# Designing a nanobody against a WYL domain-containing protein

The target is a WYL domain-containing protein from Bacteroidota.

Target sequence: MNDIIIEAIENRKILSFFYKEHYRVVEPHTFGIVSKGNENLSGFQIDGTSESIVVPDWGLFTIDKMVGLKILNESFVETRPNYTKGDSRMVEIYKEL

Starting nanobody, numbered sequentially along the chain: QVQLQESGGGLVQAGGSLRLSCTTSGFTGSILVASWFRQAPGEEREFVGAIEYTRGDKYYADSVKGRFTISRDNAKNTFYLQMNSLKTEDTAVYYCAAATSPGVLRKNKRYWGQGTQVTVSS

Predicted complex (target, then binder):
Amino acid sequence: MNDIIIEAIENRKILSFFYKEHYRVVEPHTFGIVSKGNENLSGFQIDGTSESIVVPDWGLFTIDKMVGLKILNESFVETRPNYTKGDSRMVEIYKEL
Amino acid sequence: QVQLQESGGGLVQAGGSLRLSCTTSGFTGSILVASWFRQAPGEEREFVGAIEYTRGDKYYADSVKGRFTISRDNAKNTFYLQMNSLKTEDTAVYYCAAATSPGVLRKNKRYWGQGTQVTVSS
Repeated sequence: MNDIIIEAIENRKILSFFYKEHYRVVEPHTFGIVSKGNENLSGFQIDGTSESIVVPDWGLFTIDKMVGLKILNESFVETRPNYTKGDSRMVEIYKEL
Repeated sequence: QVQLQESGGGLVQAGGSLRLSCTTSGFTGSILVASWFRQAPGEEREFVGAIEYTRGDKYYADSVKGRFTISRDNAKNTFYLQMNSLKTEDTAVYYCAAATSPGVLRKNKRYWGQGTQVTVSS
């Protein structure tokens, strides 16, 4: 799972997965560890559904709660608005754009 | 008005098979993803599987992989859950759900059926 996320960030590939009963299509931006030790992805959800946000928008996804993570053939070029390197929610960043 | 209606539930012996259907109507746009969930008494609802309509990708919970298959028939506005090698642990109310891509000014909506009971006896 970590290798798939790192590859997607390195190559700017779009990810798909289920998370909290919702299908998500996400542009991955930052992968790292939060203070509780959980691995998280900060990414911009471009399709699918959510209970908490109006898609498209940013999401913070706990890796262990992802179901059916896939790299799609589609790519993205630009970072999304409000992206900042060094995401302060993470105590360690494994990969970022 | 969007409506989803499950059918095909019932009583089946362990090791048996059952096919659930979910007929959809009233969608004004294309379905993005069609999903199956289940809930046993006293348990939280759990994801069973889904089919994504653009690429045809299929997703399954680990507990059902290799035993359950999702398919669709767009001409009939219906998607299916083929359940093989059923176990007593598969006993639950099964719900279908479907969602469209978000519109410009509205939240994504996920629509639900009413549920159909599946009971697997030993």

All structures and binding effects here come from computation, not measurement.

## The binder's CDR2 and CDR3 loops

Our model estimates that Tyr59Asn with Arg106Phe greatly diminishes binding relative to the starting design, our first baseline. Binder Tyr59 hydrogen-bonds to target Ser16 and lies against Phe18, Tyr23, Gly68 and Lys70, whereas binder Arg106 only grazes target Val54. The mutant cannot be placed reliably on the target, plausibly because asparagine cannot cover the surface that the ring does.

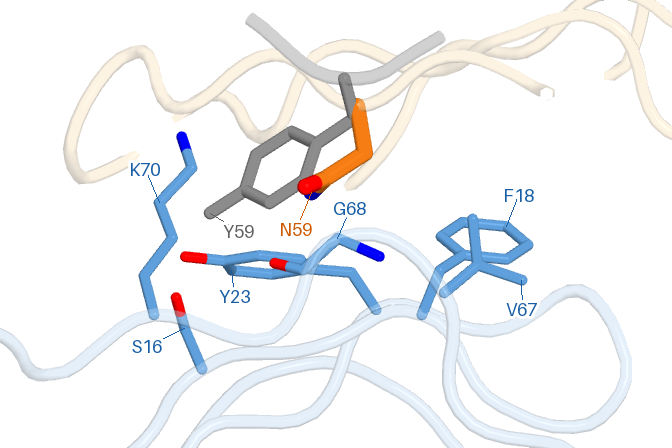
Tyr59Asn, with the old side chain gray, the new one orange, and target residues including Ser16, Phe18 and Tyr23 blue. Throughout, dashed lines are the polar contacts of just the one model drawn; the discussion ignores those that don't recur across predictions.

Now, when it comes to Arg55Met with Pro102Tyr, predicted binding gets worse. Binder Arg55 forms a salt bridge with target Glu74 and a hydrogen bond to Tyr23, while binder Pro102 rests on target Val55. Lost charge or added bulk could be responsible, but the mutant's modelled complex is too uncertain to tell.

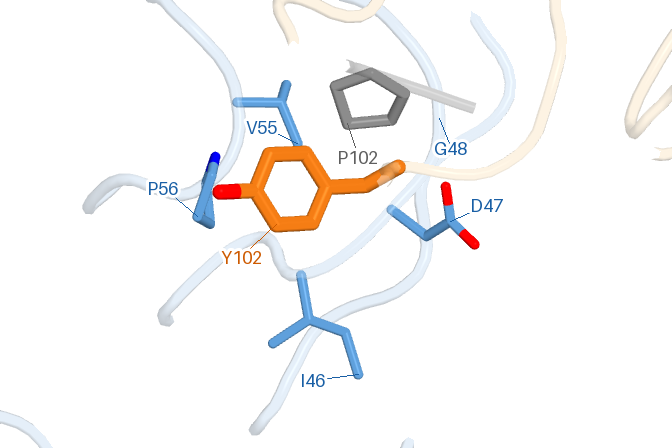
Pro102Tyr near target Asp47, Val55 and Pro56.

Note: Lys58Leu with Arg110Leu is expected to strengthen the complex, and both mutations enter the baseline. Binder position 58 hardly meets the target either way. Leu110 keeps the arginine's contact with target His22 but gives up its salt bridge and backbone hydrogen bond to Glu21. Binder Trp112 now settles against that glutamate, which may compensate, although binder Pro102 loses its contact with target Val55.

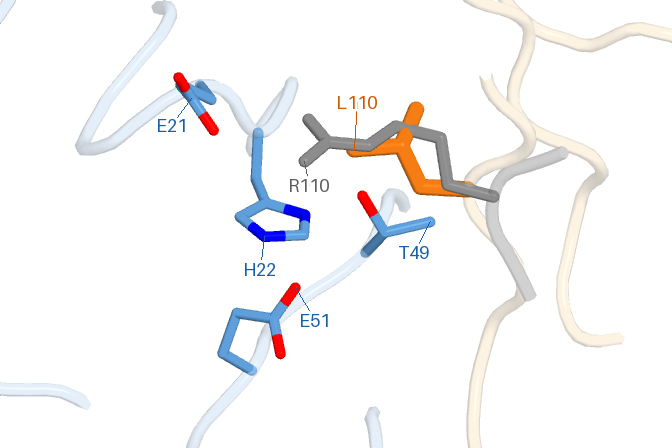
Arg110Leu beside target Glu21 and His22.

Asp57Met with Arg106Gly in the binder is expected to raise affinity, so this pair is also carried forward. Asp57 only skims target Lys70 and Leu72, whereas methionine packs against Lys70, perhaps using the lysine's hydrocarbon stem. Gly106 removes a side chain that made little contact. Either mutation could supply the gain.

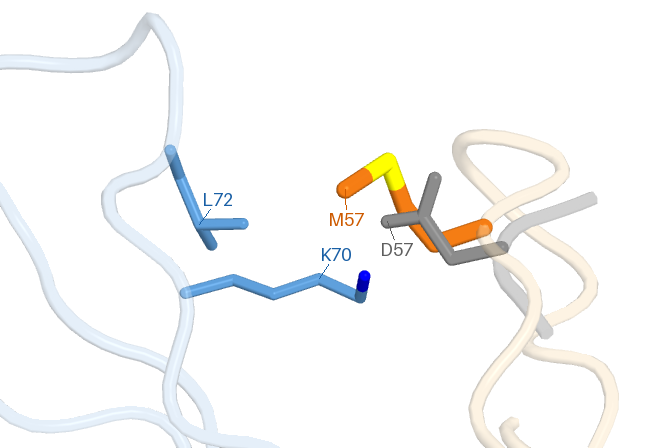
Asp57Met beside target Lys70 and Leu72.

## Polar contacts and their neighbours

Our model estimates that Ser101Tyr with Leu110Thr diminishes binding. Binder Tyr101 still hydrogen-bonds to target Asp47, but binder Leu32 shifts from that aspartate to target Gly48. The shorter Thr110 loses the leucine's packing against target His22, a plausible cost.

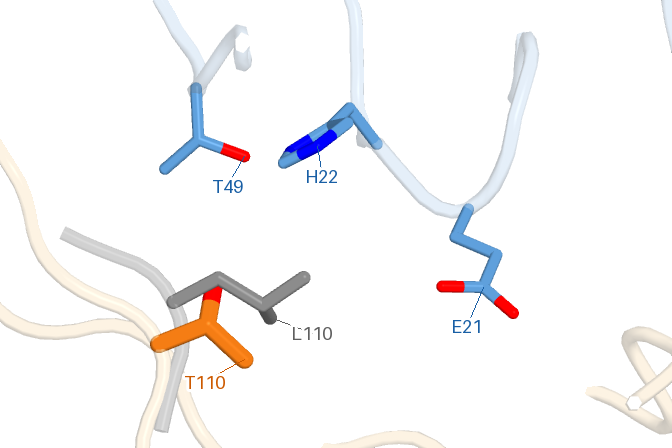
Leu110Thr near target Glu21, His22 and Thr49.

With Tyr59Gln and Asn108Tyr, predicted binding gets worse. Binder Gln59 still reaches target Gly68 and Lys70, but loses the hydrogen bonds to Ser16 and Tyr23 and the packing against Phe18 and Tyr23. Binder Tyr108 trades a backbone hydrogen bond to target Gly48 for contact with target Val55. An amide again seems a poor substitute for the ring at 59.

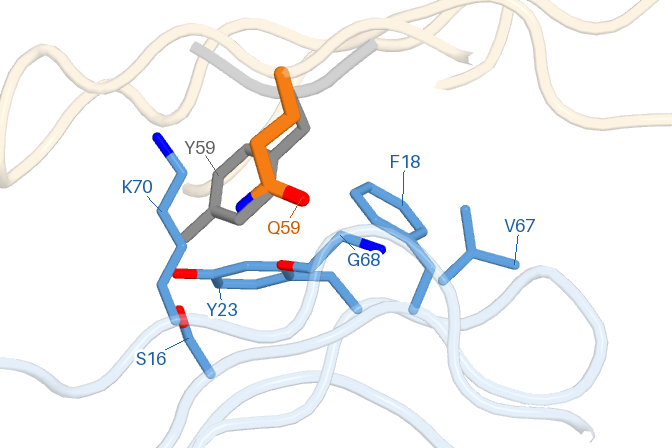
Tyr59Gln among target Ser16, Phe18, Tyr23 and Lys70.

Note: Arg55Lys with Lys107Phe is expected to weaken the complex. Binder Lys55 preserves the salt bridge to target Glu74 but lacks arginine's packing against Leu72 and Glu74, so charge alone may be insufficient. The loss of binder Lys107's contact with target Val54 could also contribute.

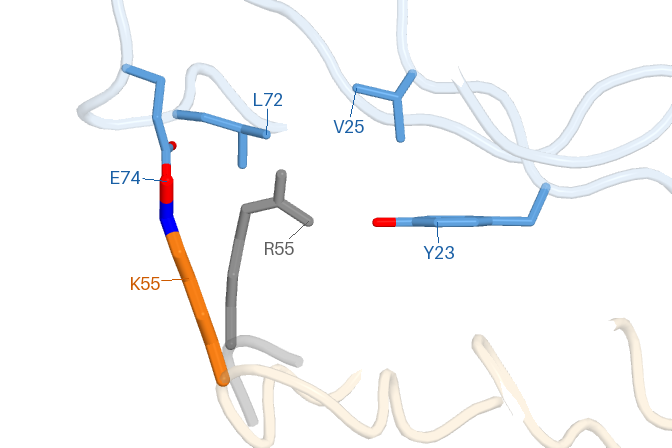
Arg55Lys near target Leu72 and Glu74.

Glu52Asp with Leu110Phe in the binder is expected to lower affinity. Asp52 adds a hydrogen bond to target Tyr23, and Phe110 touches target Thr49 as well as His22. These added contacts do not explain the decline.

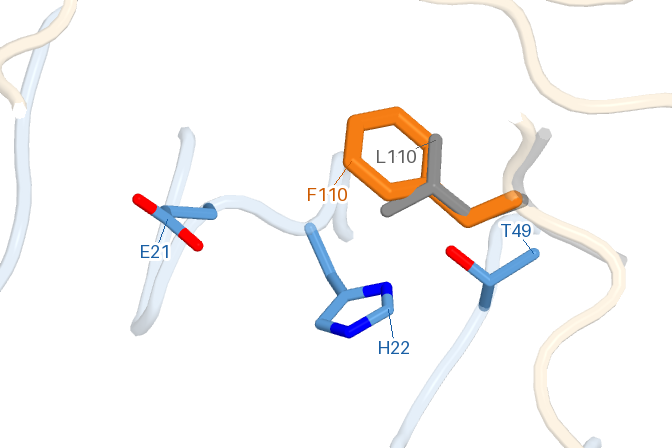
Leu110Phe beside target His22 and Thr49.

Our model estimates that Glu52Asp with Asn108Ser boosts binding, and this mutant becomes the baseline. Binder Asp52 again hydrogen-bonds to target Tyr23, and binder Arg55 gains contact with target Val25. Ser108 gives up the asparagine's hydrogen bond to target Gly48 and its packing on Thr49. The shorter acid may suit Tyr23, which would implicate Phe110 in the previous mutant, but Glu52Asp is never tested alone.

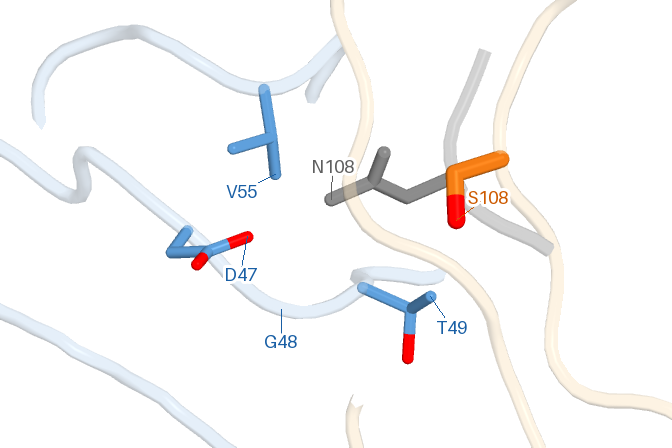
Asn108Ser near target Gly48 and Thr49.

## Around target Asp47 and the aromatic patch

Now, when it comes to Ser101Arg with Leu110Ile, modelled binding gets worse. Binder Arg101 replaces the hydrogen bond to target Asp47 with a salt bridge, and Ile110 still touches target His22. However, binder Leu32, Ser35 and Arg55 lose contact with target Asp47, Phe18 and Val25, respectively. Accommodating the new side chains may cost more than the charge pair returns.

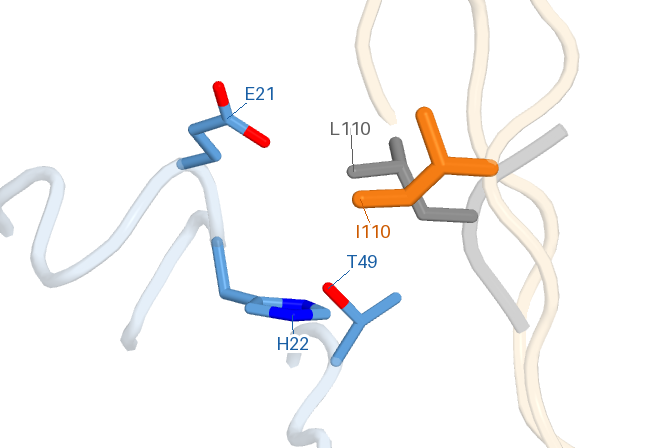
Leu110Ile near target Glu21, His22 and Thr49.

Note: Pro102Asp with Lys109Glu is expected to weaken the complex. In this baseline, binder Pro102 lies against target Asp47 and Val55, and aspartate keeps neither contact. Binder position 109 only brushes target Thr49, before and after. Beyond the lost packing, extra negative charge near target Asp47 is probably unfavorable.

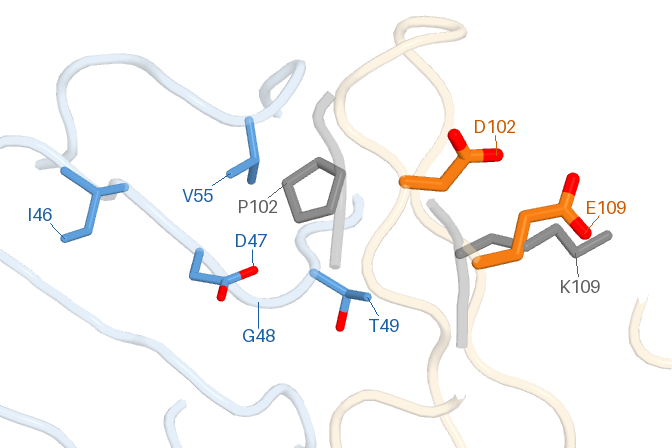
Pro102Asp and Lys109Glu near target Asp47, Thr49 and Val55.

Leu32Phe with Arg55Trp in the binder is expected to lower affinity sharply. Trp55 still lies on target Val25 and Leu72 but cannot form the salt bridge with Glu74. Phe32 touches target Gly48 instead of Asp47, and binder Ser101 loses its hydrogen bond to that aspartate. Both sites are disturbed, so either ring may be responsible.

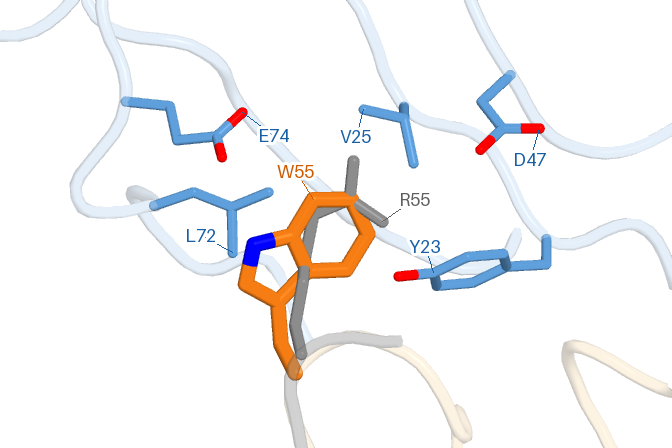
Arg55Trp among target Val25, Leu72 and Glu74.

Our model estimates that Tyr59His with Ser108Thr greatly diminishes binding. Binder His59 retains target Tyr23 and Lys70 as neighbours and hydrogen-bonds to the Gly68 backbone, but loses Ser16, Phe18 and the hydrogen bond to Tyr23. Binder position 108 stays peripheral, suggesting that the main cost is losing tyrosine's reach and hydroxyl.

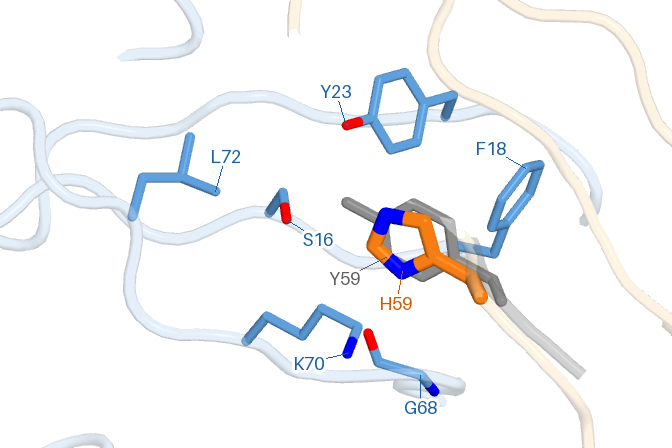
Tyr59His among target Ser16, Phe18, Tyr23 and Gly68.

For Leu32Tyr with Gly106Pro, predicted binding gets much worse. Binder Tyr32 leaves target Tyr23 and Asp47 to hydrogen-bond with the Gly48 backbone. As in the Phe32 mutant, binder Ser101 and Pro102 lose their respective holds on target Asp47 and Val55, suggesting that a ring here crowds CDR3. Binder position 106 makes no lasting contact in either form, though proline could restrict the loop.

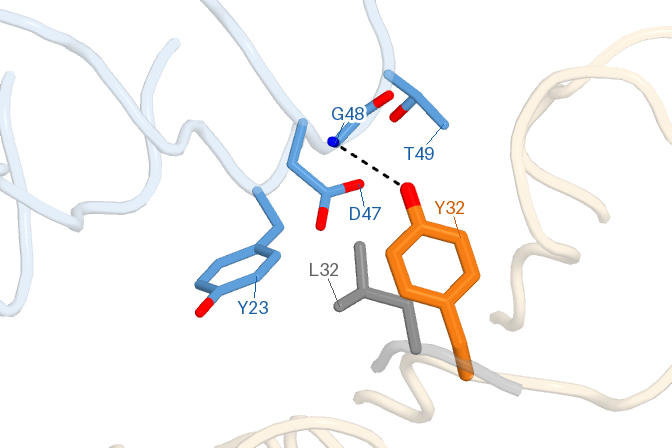
Leu32Tyr near target Tyr23, Asp47 and Gly48.

## The target's strands and flanking loops

Note: Gly56Asp with Met57Thr is expected to leave the complex about as strong as before, and the baseline is retained. Binder position 56 has no stable target partner either way, and Thr57 rests on target Lys70 as methionine does. That contact evidently does not require a long side chain.

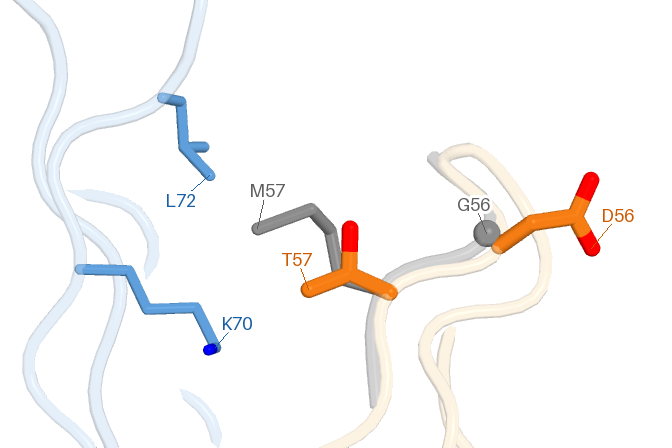
Met57Thr and Gly56Asp near target Lys70 and Leu72.

Arg55Met with Met57Trp in the binder is expected to lower affinity greatly. Trp57 maintains contact with target Lys70, but Met55 loses target Val25, Leu72 and the Glu74 salt bridge. Binder Leu32 and Asp52 also lose some packing. Removing the arginine is the likelier cause, although tryptophan's bulk may add to it.

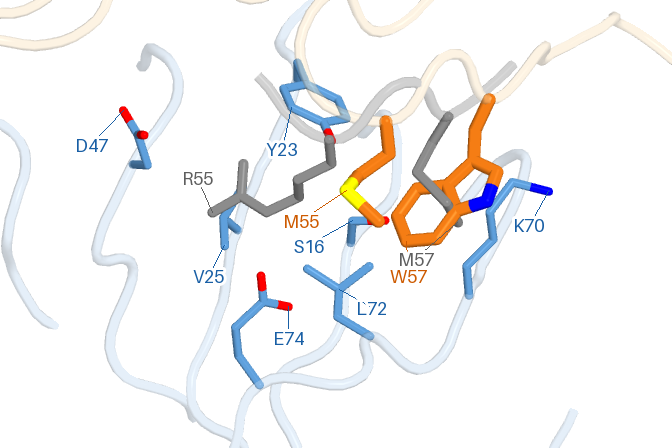
Arg55Met and Met57Trp near target Val25, Lys70, Leu72 and Glu74.

Our model estimates that Ser35Asn with Ala50Trp severely diminishes binding. Binder Ser35 and Ala50 are small residues that both sit against target Phe18. No dependable complex emerges for the mutant, perhaps because the larger side chains fill the space that the target's ring needs.

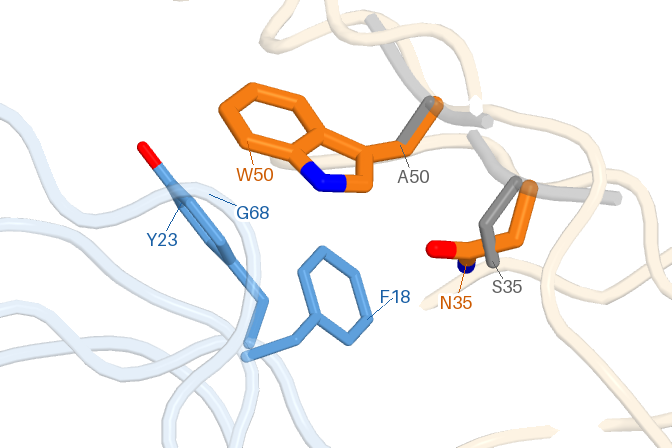
Ala50Trp and Ser35Asn around target Phe18, Tyr23 and Gly68.

Now, when it comes to Gly29Ser with Leu110Arg, predicted binding gets far worse. Binder Gly29 has no persistent target contact, Leu110 rests on target His22, and the mutant's placement is uncertain. The starting design docks with Arg110, so the contacts do not explain so large a drop. Losing glycine's backbone freedom in CDR1 may play a part.

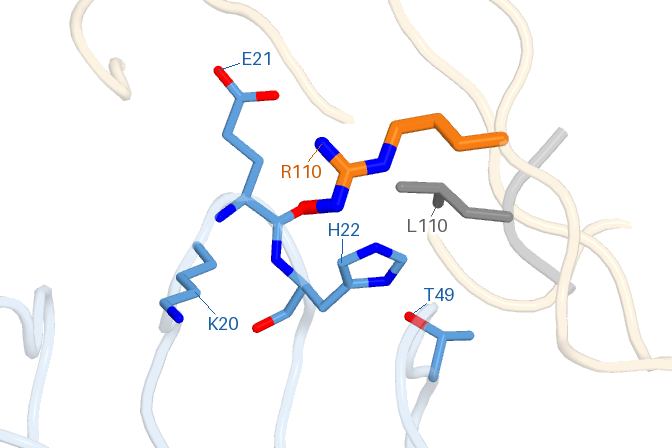
Leu110Arg near target Lys20, Glu21 and His22.

Note: Leu32Tyr with Ser101Arg is expected to weaken the complex. Binder Tyr32 again abandons target Tyr23 and Asp47 for Gly48. Binder Arg101 and Arg55 both form salt bridges with target Asp47, but Arg55 leaves target Leu72 and binder Pro102 leaves target Val55. The new charge pairs apparently cannot offset the lost packing.

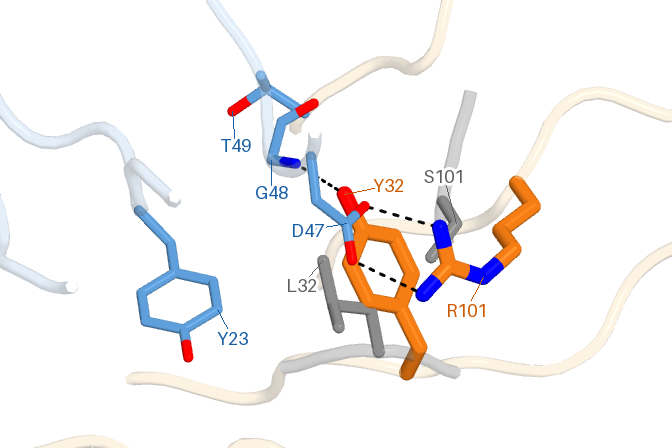
Leu32Tyr and Ser101Arg near target Tyr23, Asp47 and Gly48.

## The interface as a whole

The best design carries Glu52Asp, Asp57Met, Lys58Leu, Arg106Gly, Asn108Ser and Arg110Leu. It is predicted to bind far better than the starting nanobody, with a confidently modelled interface.

Final sequence: QVQLQESGGGLVQAGGSLRLSCTTSGFTGSILVASWFRQAPGEEREFVGAIDYTRGMLYYADSVKGRFTISRDNAKNTFYLQMNSLKTEDTAVYYCAAATSPGVLGKSKLYWGQGTQVTVSS

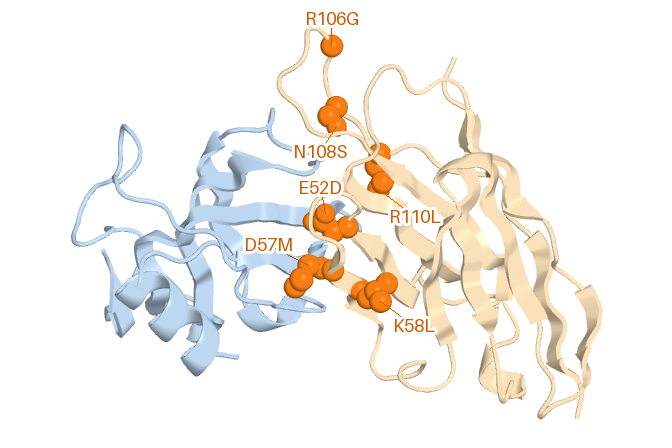
The final complex, with the target pale blue, the binder pale orange, and side chains that differ from the start as orange spheres.

The predictions favor a binder that fits closely around target Phe18 and Tyr23. Binder Tyr59 supplies both a ring for packing and a hydroxyl for hydrogen bonding, and mutants carrying asparagine, glutamine or histidine there all fall behind. Small residues at binder positions 35 and 50 appear to leave room for Phe18, while binder Asp52 hydrogen-bonds to Tyr23.

Nearby, the predictions favor arginine at binder position 55, combining packing with a salt bridge to target Glu74, and methionine or threonine at 57 against target Lys70. Around target Asp47, they favor the compact binder set of Leu32, Ser101 and Pro102. At binder position 110, designs with leucine against target His22 fare best. Binder framework residues Phe37, Arg45 and Trp112 meet target Glu21, and binder Phe47 meets target Phe18 and Val67, but their importance is untested.

The changes to avoid appear to be rings at binder position 32, bulk at 35, 50 or 101, an acid at 102, and the loss of Arg55 or Tyr59. Because the mutations come in pairs, each preference is an inference. Across these mutants, a new hydrogen bond or salt bridge seldom improves predicted binding when the surrounding packing is disturbed.